Client: What is the target?

Consultant: A phosphopantetheine-binding domain-containing protein of a Streptomyces polyketide synthase. Every structure and binding change discussed here is a computational prediction rather than an observation.

Client: The target sequence is: MTVDQAVLDWLNTDPDWDLPETTTDGPLAADVTAPSAATLASASQAEREEIMFEYARAEVARSVGLSPAALDTERTLVSVGVGSMLGCELQYRLRDALGVAPELKEILMAKDTHALAGMLLAQLGYGG

The starting binder, a 90-residue minibinder, is: SKPVLKRLDRAQKGVDKRVKFREMLLKAAAEKIGRMAKDVKEAKSGKEKKRLAMDLAIMIKLYNDAKKQFKEYIEKFYAKKKRALEMLAQ

Modelled complex:
């Protein structure tokens, strides 16, 4: 085993070493528009679910430097790269935009992007 | 050392972009918190003032939590980079 390979192996044993590499000059700087209270109030529950899913997808994708279309929305937020640092940032943005945010633990343990959207709707009073 | 140095350079570029994004977030958050503090000061009823103060306290806490997590990550990143370079020197 070469010295180079030993160092690479050591770096790769630590999943916290790699931050998601930002794409070029795109998603982290991009604005993501949260749904307004008026839009959610006038929507059906099915429409609320779709609207909030699209918003949650955009915010998670922005956190990890992906376009929304590239995000695997069926994976846990931790598994797509939202650890404690990005989770705290996301939590702040959700509170700022919507007036609500799940606890950090709930964000990190969200089973998929739909689960995050559901938590946001529930906190806004649109839970099922 | 080229493979390791390229790997470290890629990681460093990612961290540099995250620092820039963090600075933008911090500026926007400080401005929002300033506006919220003004609203607390100017509230016309005790009930509204208490509600706004609770919202402000939550936003300050979330801001500080994000700052702490980022600072800890940056410290760990540079410690691990330093160790990787030391291993190459052996």
């Amino acid at each position: 085993m070469t010295v180079d390979q030993a160092v690479l192996d050591w770096l790769n044993t630590d999943p916290d070493w790699d931050l998601p590499e930002t794409t070029t000059d795109g998603p982290l700087a991009a604005d993501v528009t949260a749904p307004s209270a008026a839009t959610l109030a006038s929507a059906s529950q099915a429409e609320r679910e779709e609207i909030m899913f699209e918003y949650a997808r955009a915010e998670v994708a922005r956190s990890v430097g992906l376009s929304p279309a590239a995000l695997d929305t069926e994976r846990t937020l931790v598994s797509v790269g939202v650890g404690s640092m990005l989770g705290c940032e996301l939590q702040y943005r959700l509170r700022d935009a919507l007036g609500v945010a799940p606890e950090l633990k709930e964000i990190l343990m969200a089973k998929d992007t739909h689960a995050l959207a559901g938590m946001l709707l529930a906190q806004l009073g649109y839970g099922g | 050392s080229k493979p390791v140095l390229k790997r470290l350079d890629r990681a460093q570029k990612g961290v540099d972009k995250r620092v820039k994004f963090r600075e933008m977030l911090l500026k926007a958050a400080a401005e929002k918190i300033g506006r919220m503090a003004k609203d607390v000061k100017e509230a016309k009823s005790g009930k509204e003032k208490k509600r706004l103060a609770m919202d402000l306290a939550i936003m300050i806490k979330l801001y500080n939590d994000a700052k702490k997590q980022f600072k800890e990550y940056i410290e760990k990143f540079y410690a691990k980079k330093k160790r990787a370079l030391e291993m190459l020197a052996q």

Where does it sit?

Consultant: Its two helices lie across a largely helical site. One end offers the target's hydrophobic Val7, Trp10 and Trp17; the other offers Met85, Cys88 and Tyr92 among charged Glu89, Arg95 and Asp96. Each step changes the working design, the best so far.

Client: What does Ile58→Leu do in the binder's second helix?

Consultant: It is predicted to be damaging. Both isomers rest against the target's Arg95, so local contacts don't explain it. Far away, binder Ser1 and Leu88 lose their contacts with target Asp4 and Val7.

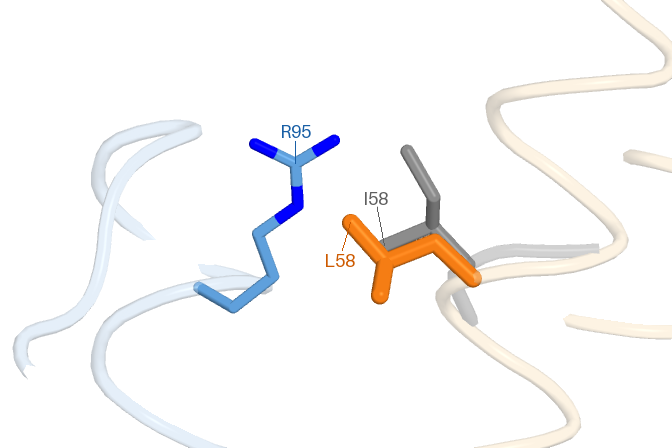
Ile58→Leu beside target Arg95, with the old side chain gray, the new one orange and target residues blue. Dashes in these pictures mark polar contacts in a single prediction; the text follows the consensus of the predictions, so the two can differ.

Client: And Arg18→Tyr, in the first helix?

Consultant: That substitution is also predicted to be damaging. Arginine lies along the target's Leu19, Leu28, Met85 and Leu86, hydrogen-bonds to Ser63's backbone and forms a salt bridge with Glu89. Tyrosine keeps Leu19 and Met85 but offers Glu89 a neutral hydrogen bond, probably a poor exchange for a positive charge.

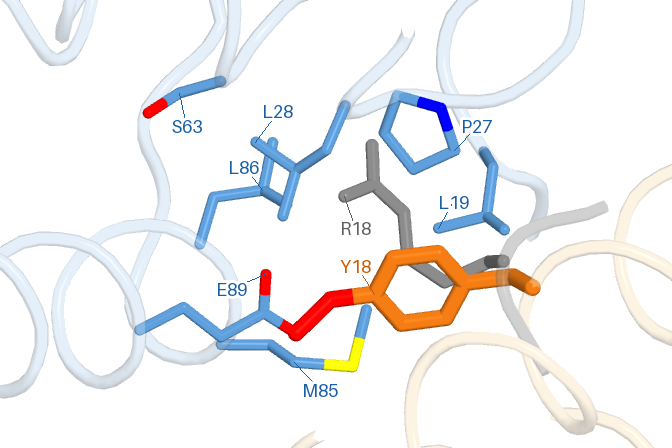
Arg18→Tyr with target Leu19, Leu28, Ser63, Met85, Leu86 and Glu89.

Client: What about Leu88→Gln, near the binder's C-terminus?

Consultant: It is predicted to be tolerated, with little change. Leucine sits against the target's Val7, whereas glutamine only grazes Val7 and Asp4. This peripheral hydrophobic contact seems dispensable, though the working design keeps leucine.

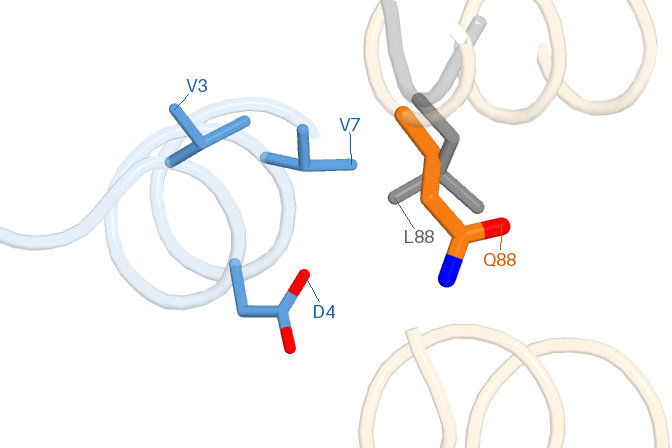
Leu88→Gln near target Val3, Asp4 and Val7.

Client: How does Asp55→Pro fare in the second helix?

Consultant: The prediction is that it is damaging. Aspartate forms a salt bridge with the target's Arg95, while proline makes no lasting contact. Losing the charge is a likely cause, and proline may also distort the helix.

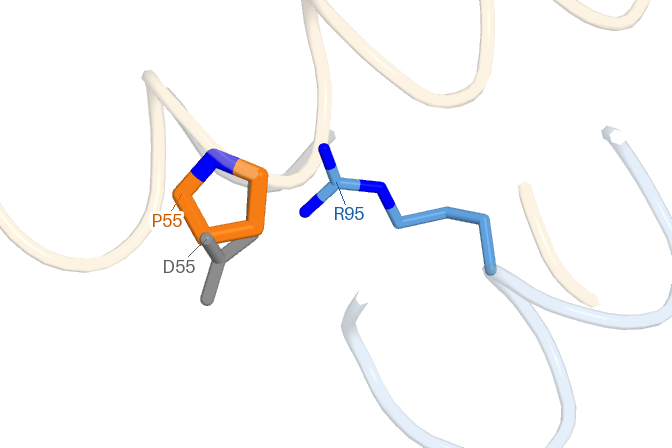
Asp55→Pro beside target Arg95.

Client: And Asp55→Tyr at the same position?

Consultant: This one is predicted to be severely damaging. The variant cannot be placed reliably on the target, so its contacts are unknown. Like proline, tyrosine lacks the charge that pairs with target Arg95, and its bulk may add to the cost.

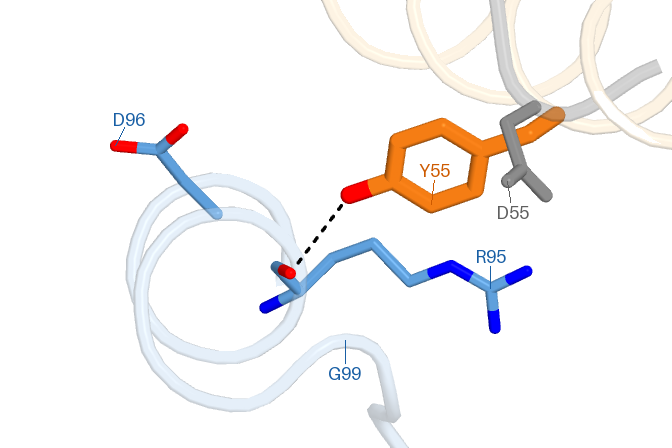
Asp55→Tyr with target Arg95, Asp96 and Gly99.

Client: What happens with Asp65→Ile, further along that helix?

Consultant: It is predicted to be damaging. Either residue merely brushes the target's Cys88, but elsewhere the salt bridges from binder Arg18 to target Glu89 and binder Asp55 to target Arg95 disappear. The effect therefore looks indirect.

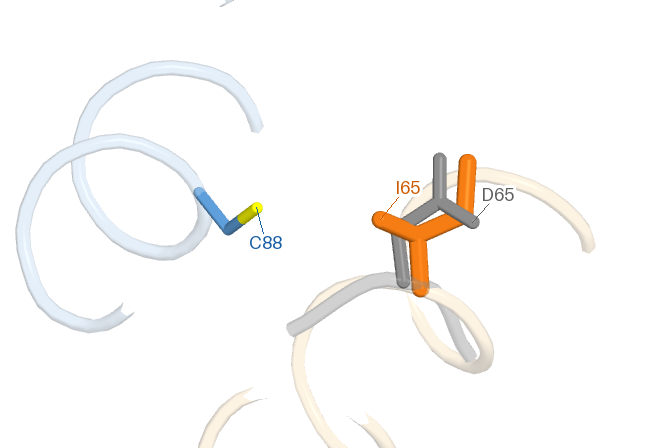
Asp65→Ile near target Cys88.

Client: What of Lys32→His, in the first helix?

Consultant: Here the substitution is predicted to be highly damaging. Lysine forms a salt bridge with the target's Asp96; with histidine, no dependable binding arrangement emerges. Being shorter and mostly uncharged, histidine probably cannot sustain that pairing.

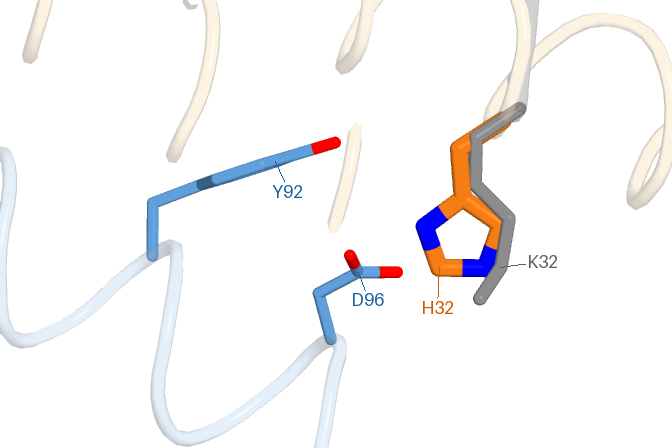
Lys32→His overlaid on the working design's pose, with target Tyr92 and Asp96.

Client: How about Phe70→Val, in the second helix?

Consultant: It is predicted to be very damaging. Phenylalanine leans on the target's Met85, while the valine variant's position is uncertain. Valine branches at its beta carbon, right beside the backbone, which may suit this helical position badly.

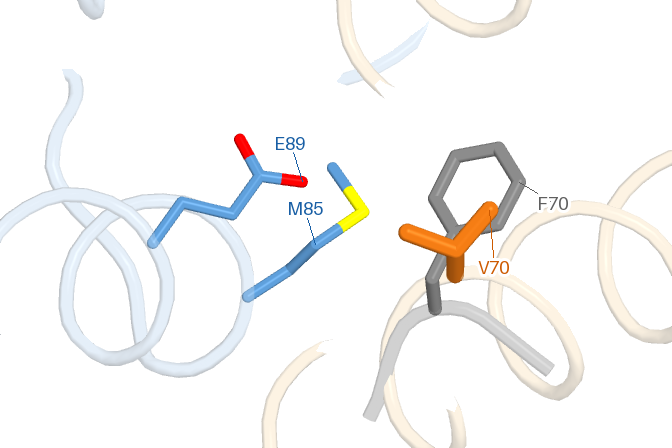
Phe70→Val with target Met85 and Glu89.

Client: And Lys80→Met, later in that helix?

Consultant: That is predicted to be severely damaging. Lysine lies against the target's Trp10 and Trp17, and the methionine variant has no trustworthy placement. Methionine offers a similar hydrocarbon reach, so the missing amine may be what matters: positive groups interact favorably with aromatic rings.

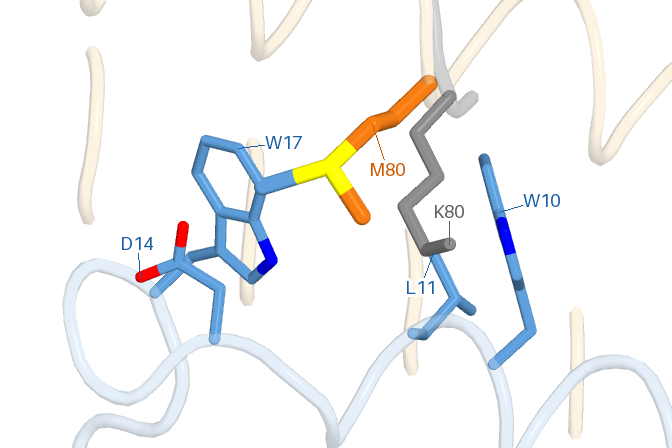
Lys80→Met among target Trp10, Leu11, Asp14 and Trp17.

Client: What does Gly14→Ala do in the first helix?

Consultant: It is predicted to be strongly advantageous, and it joins the working design. Glycine has no persistent target contact, and alanine only skims the target's Leu19, but the binder shifts. Binder Phe21 now meets target Glu89 and Tyr92, and binder Leu8 trades target Trp17 for Leu11. Binder Ser1 and Arg18 lose their hydrogen bonds to target Asp4 and Ser63. Alanine favors helices far more than glycine does, so the gain plausibly comes from a steadier helix and the new seating.

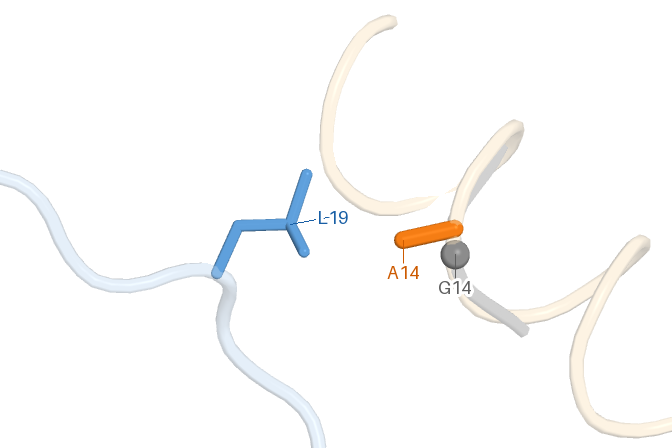
Gly14→Ala near target Leu19, with the old binder overlaid on the new pose.

Client: With Ala14 in place, how does Phe21→Leu fare in that helix?

Consultant: It is predicted to be heavily damaging. The phenyl ring lies against the target's Glu89 and Tyr92; leucine touches Leu28 instead. Binder Arg22 and Met24 lose their packing near this patch, while several starting contacts return. The ring may be what holds the shifted pose.

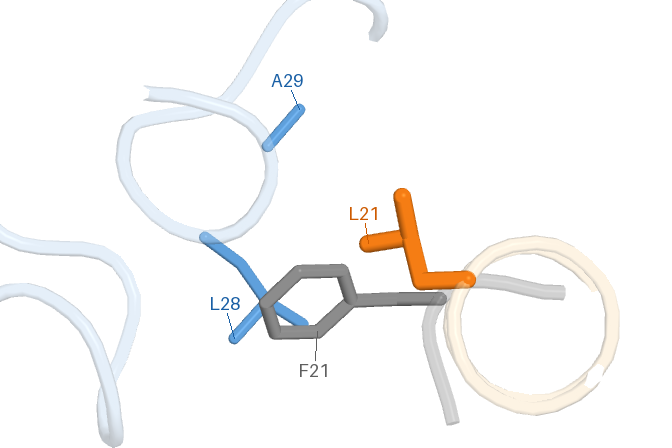
Phe21→Leu near target Leu28 and Ala29, with the old binder overlaid on the variant's pose.

Client: What about Phe70→Thr?

Consultant: The substitution is predicted to be very damaging. Phenylalanine now makes only marginal contact with the target's Met85, yet the threonine variant cannot be positioned with confidence. Threonine shares valine's beta branch, suggesting that shape matters more than the lost ring contact.

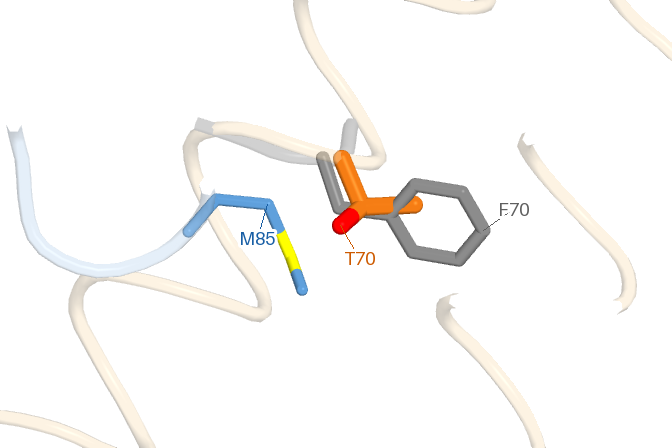
Phe70→Thr overlaid on the working design's pose, beside target Met85.

Client: And Leu25→Trp, in the first helix?

Consultant: It is predicted to be severely damaging. Leucine nestles among the target's Met85, Cys88, Glu89 and Tyr92, and tryptophan leaves the binding arrangement unresolved. Its large ring system probably overfills that space.

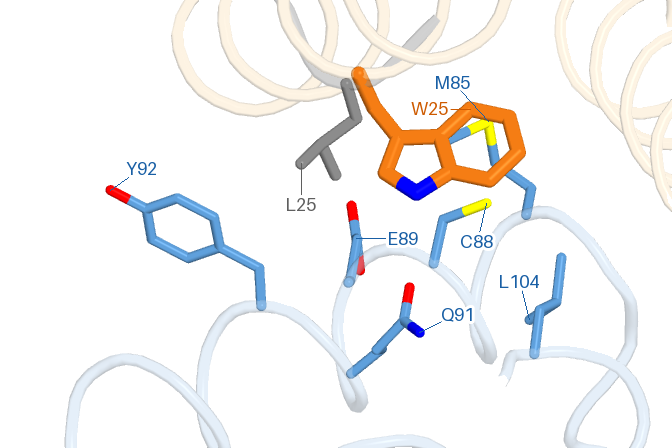
Leu25→Trp overlaid on the working design's pose, with target Met85, Cys88, Glu89 and Tyr92.

Client: What comes of Ala11→Ile, earlier in that helix?

Consultant: This too is predicted to be highly damaging. Alanine rests on the target's Trp17. Isoleucine keeps that contact and adds Asp18, but binder Phe21 leaves target Glu89 and Tyr92, and binder Arg22 leaves target Met85. The extra bulk seems to lever the helix out of position.

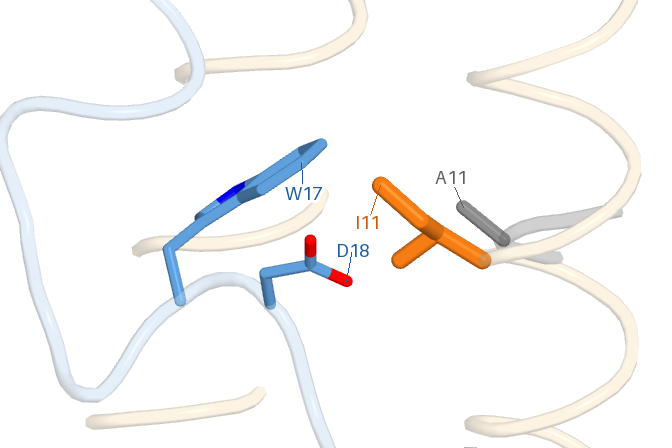
Ala11→Ile beside target Trp17 and Asp18, with the old binder overlaid on the variant's pose.

Client: How does Arg18→Asn do?

Consultant: It is predicted to be very damaging. In the working design, arginine still pairs with the target's Glu89; the asparagine variant has no reliable placement. With both tyrosine and asparagine faring poorly, this position appears to need a long, positive side chain.

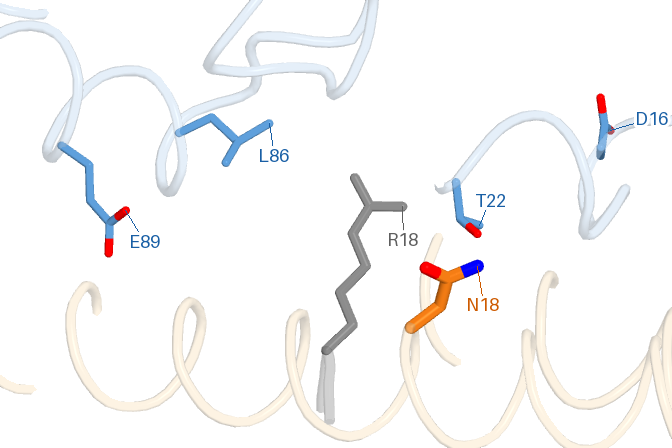
Arg18→Asn with target Asp16, Thr22, Leu86 and Glu89.

Client: And Phe70→Asn?

Consultant: That is predicted to be advantageous, and it is carried forward. Asparagine settles against the target's Met85, which phenylalanine only grazes, and binder Val15 gains contact with target Trp17. Asparagine is compact but lacks the beta branch of valine and threonine, which may allow a closer fit.

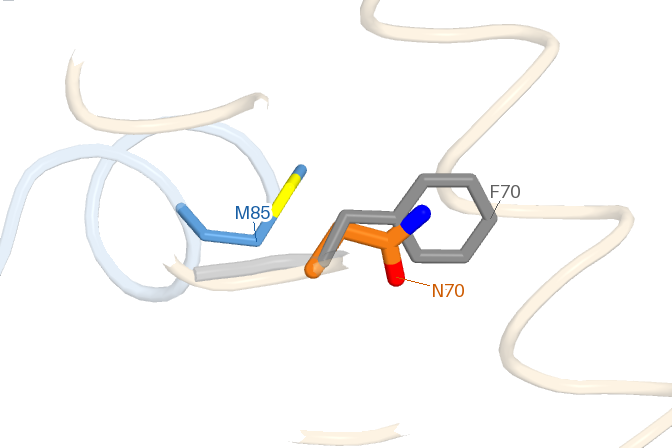
Phe70→Asn beside target Met85.

Client: Which design is best overall?

Consultant: The one combining Gly14→Ala and Phe70→Asn, predicted to bind far better than the start, with a confidently modelled interface. Its sequence is: SKPVLKRLDRAQKAVDKRVKFREMLLKAAAEKIGRMAKDVKEAKSGKEKKRLAMDLAIMIKLYNDAKKQNKEYIEKFYAKKKRALEMLAQ

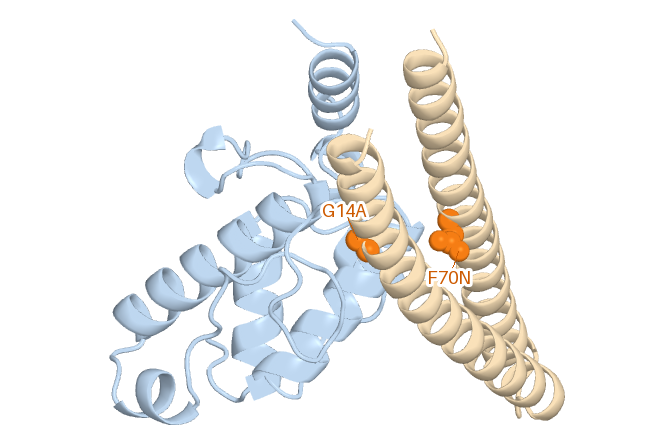
The final complex, with the target pale blue, the binder pale orange and the side chains at Ala14 and Asn70 as orange spheres.

Client: So what does this target want from a binder?

Consultant: The predictions favor close packing around the target's Met85, Cys88, Glu89 and Tyr92, supplied by an aromatic ring at binder position 21, leucine at 25 and asparagine at 70. At the target's tryptophans, they favor a small alanine at binder position 11 and lysine at 80, with helix-friendly alanine at 14.

They also favor complementary charges. Binder Arg18 pairs with target Glu89. In the final pose, binder Lys32 and Asp55 pair with target Glu103 and Lys105, having changed partners since the start. Binder Ile58 and Leu62 lie against that lysine, while position 88 accepts a polar residue.

The predictions argue against neutralizing binder positions 18, 32, 55 or 80, adding bulk at 11 or 25, removing the ring at 21, or putting beta-branched residues at 70. Even leucine at 58 and isoleucine at 65 are disfavored, so an unchanged local contact is no guarantee of a harmless substitution.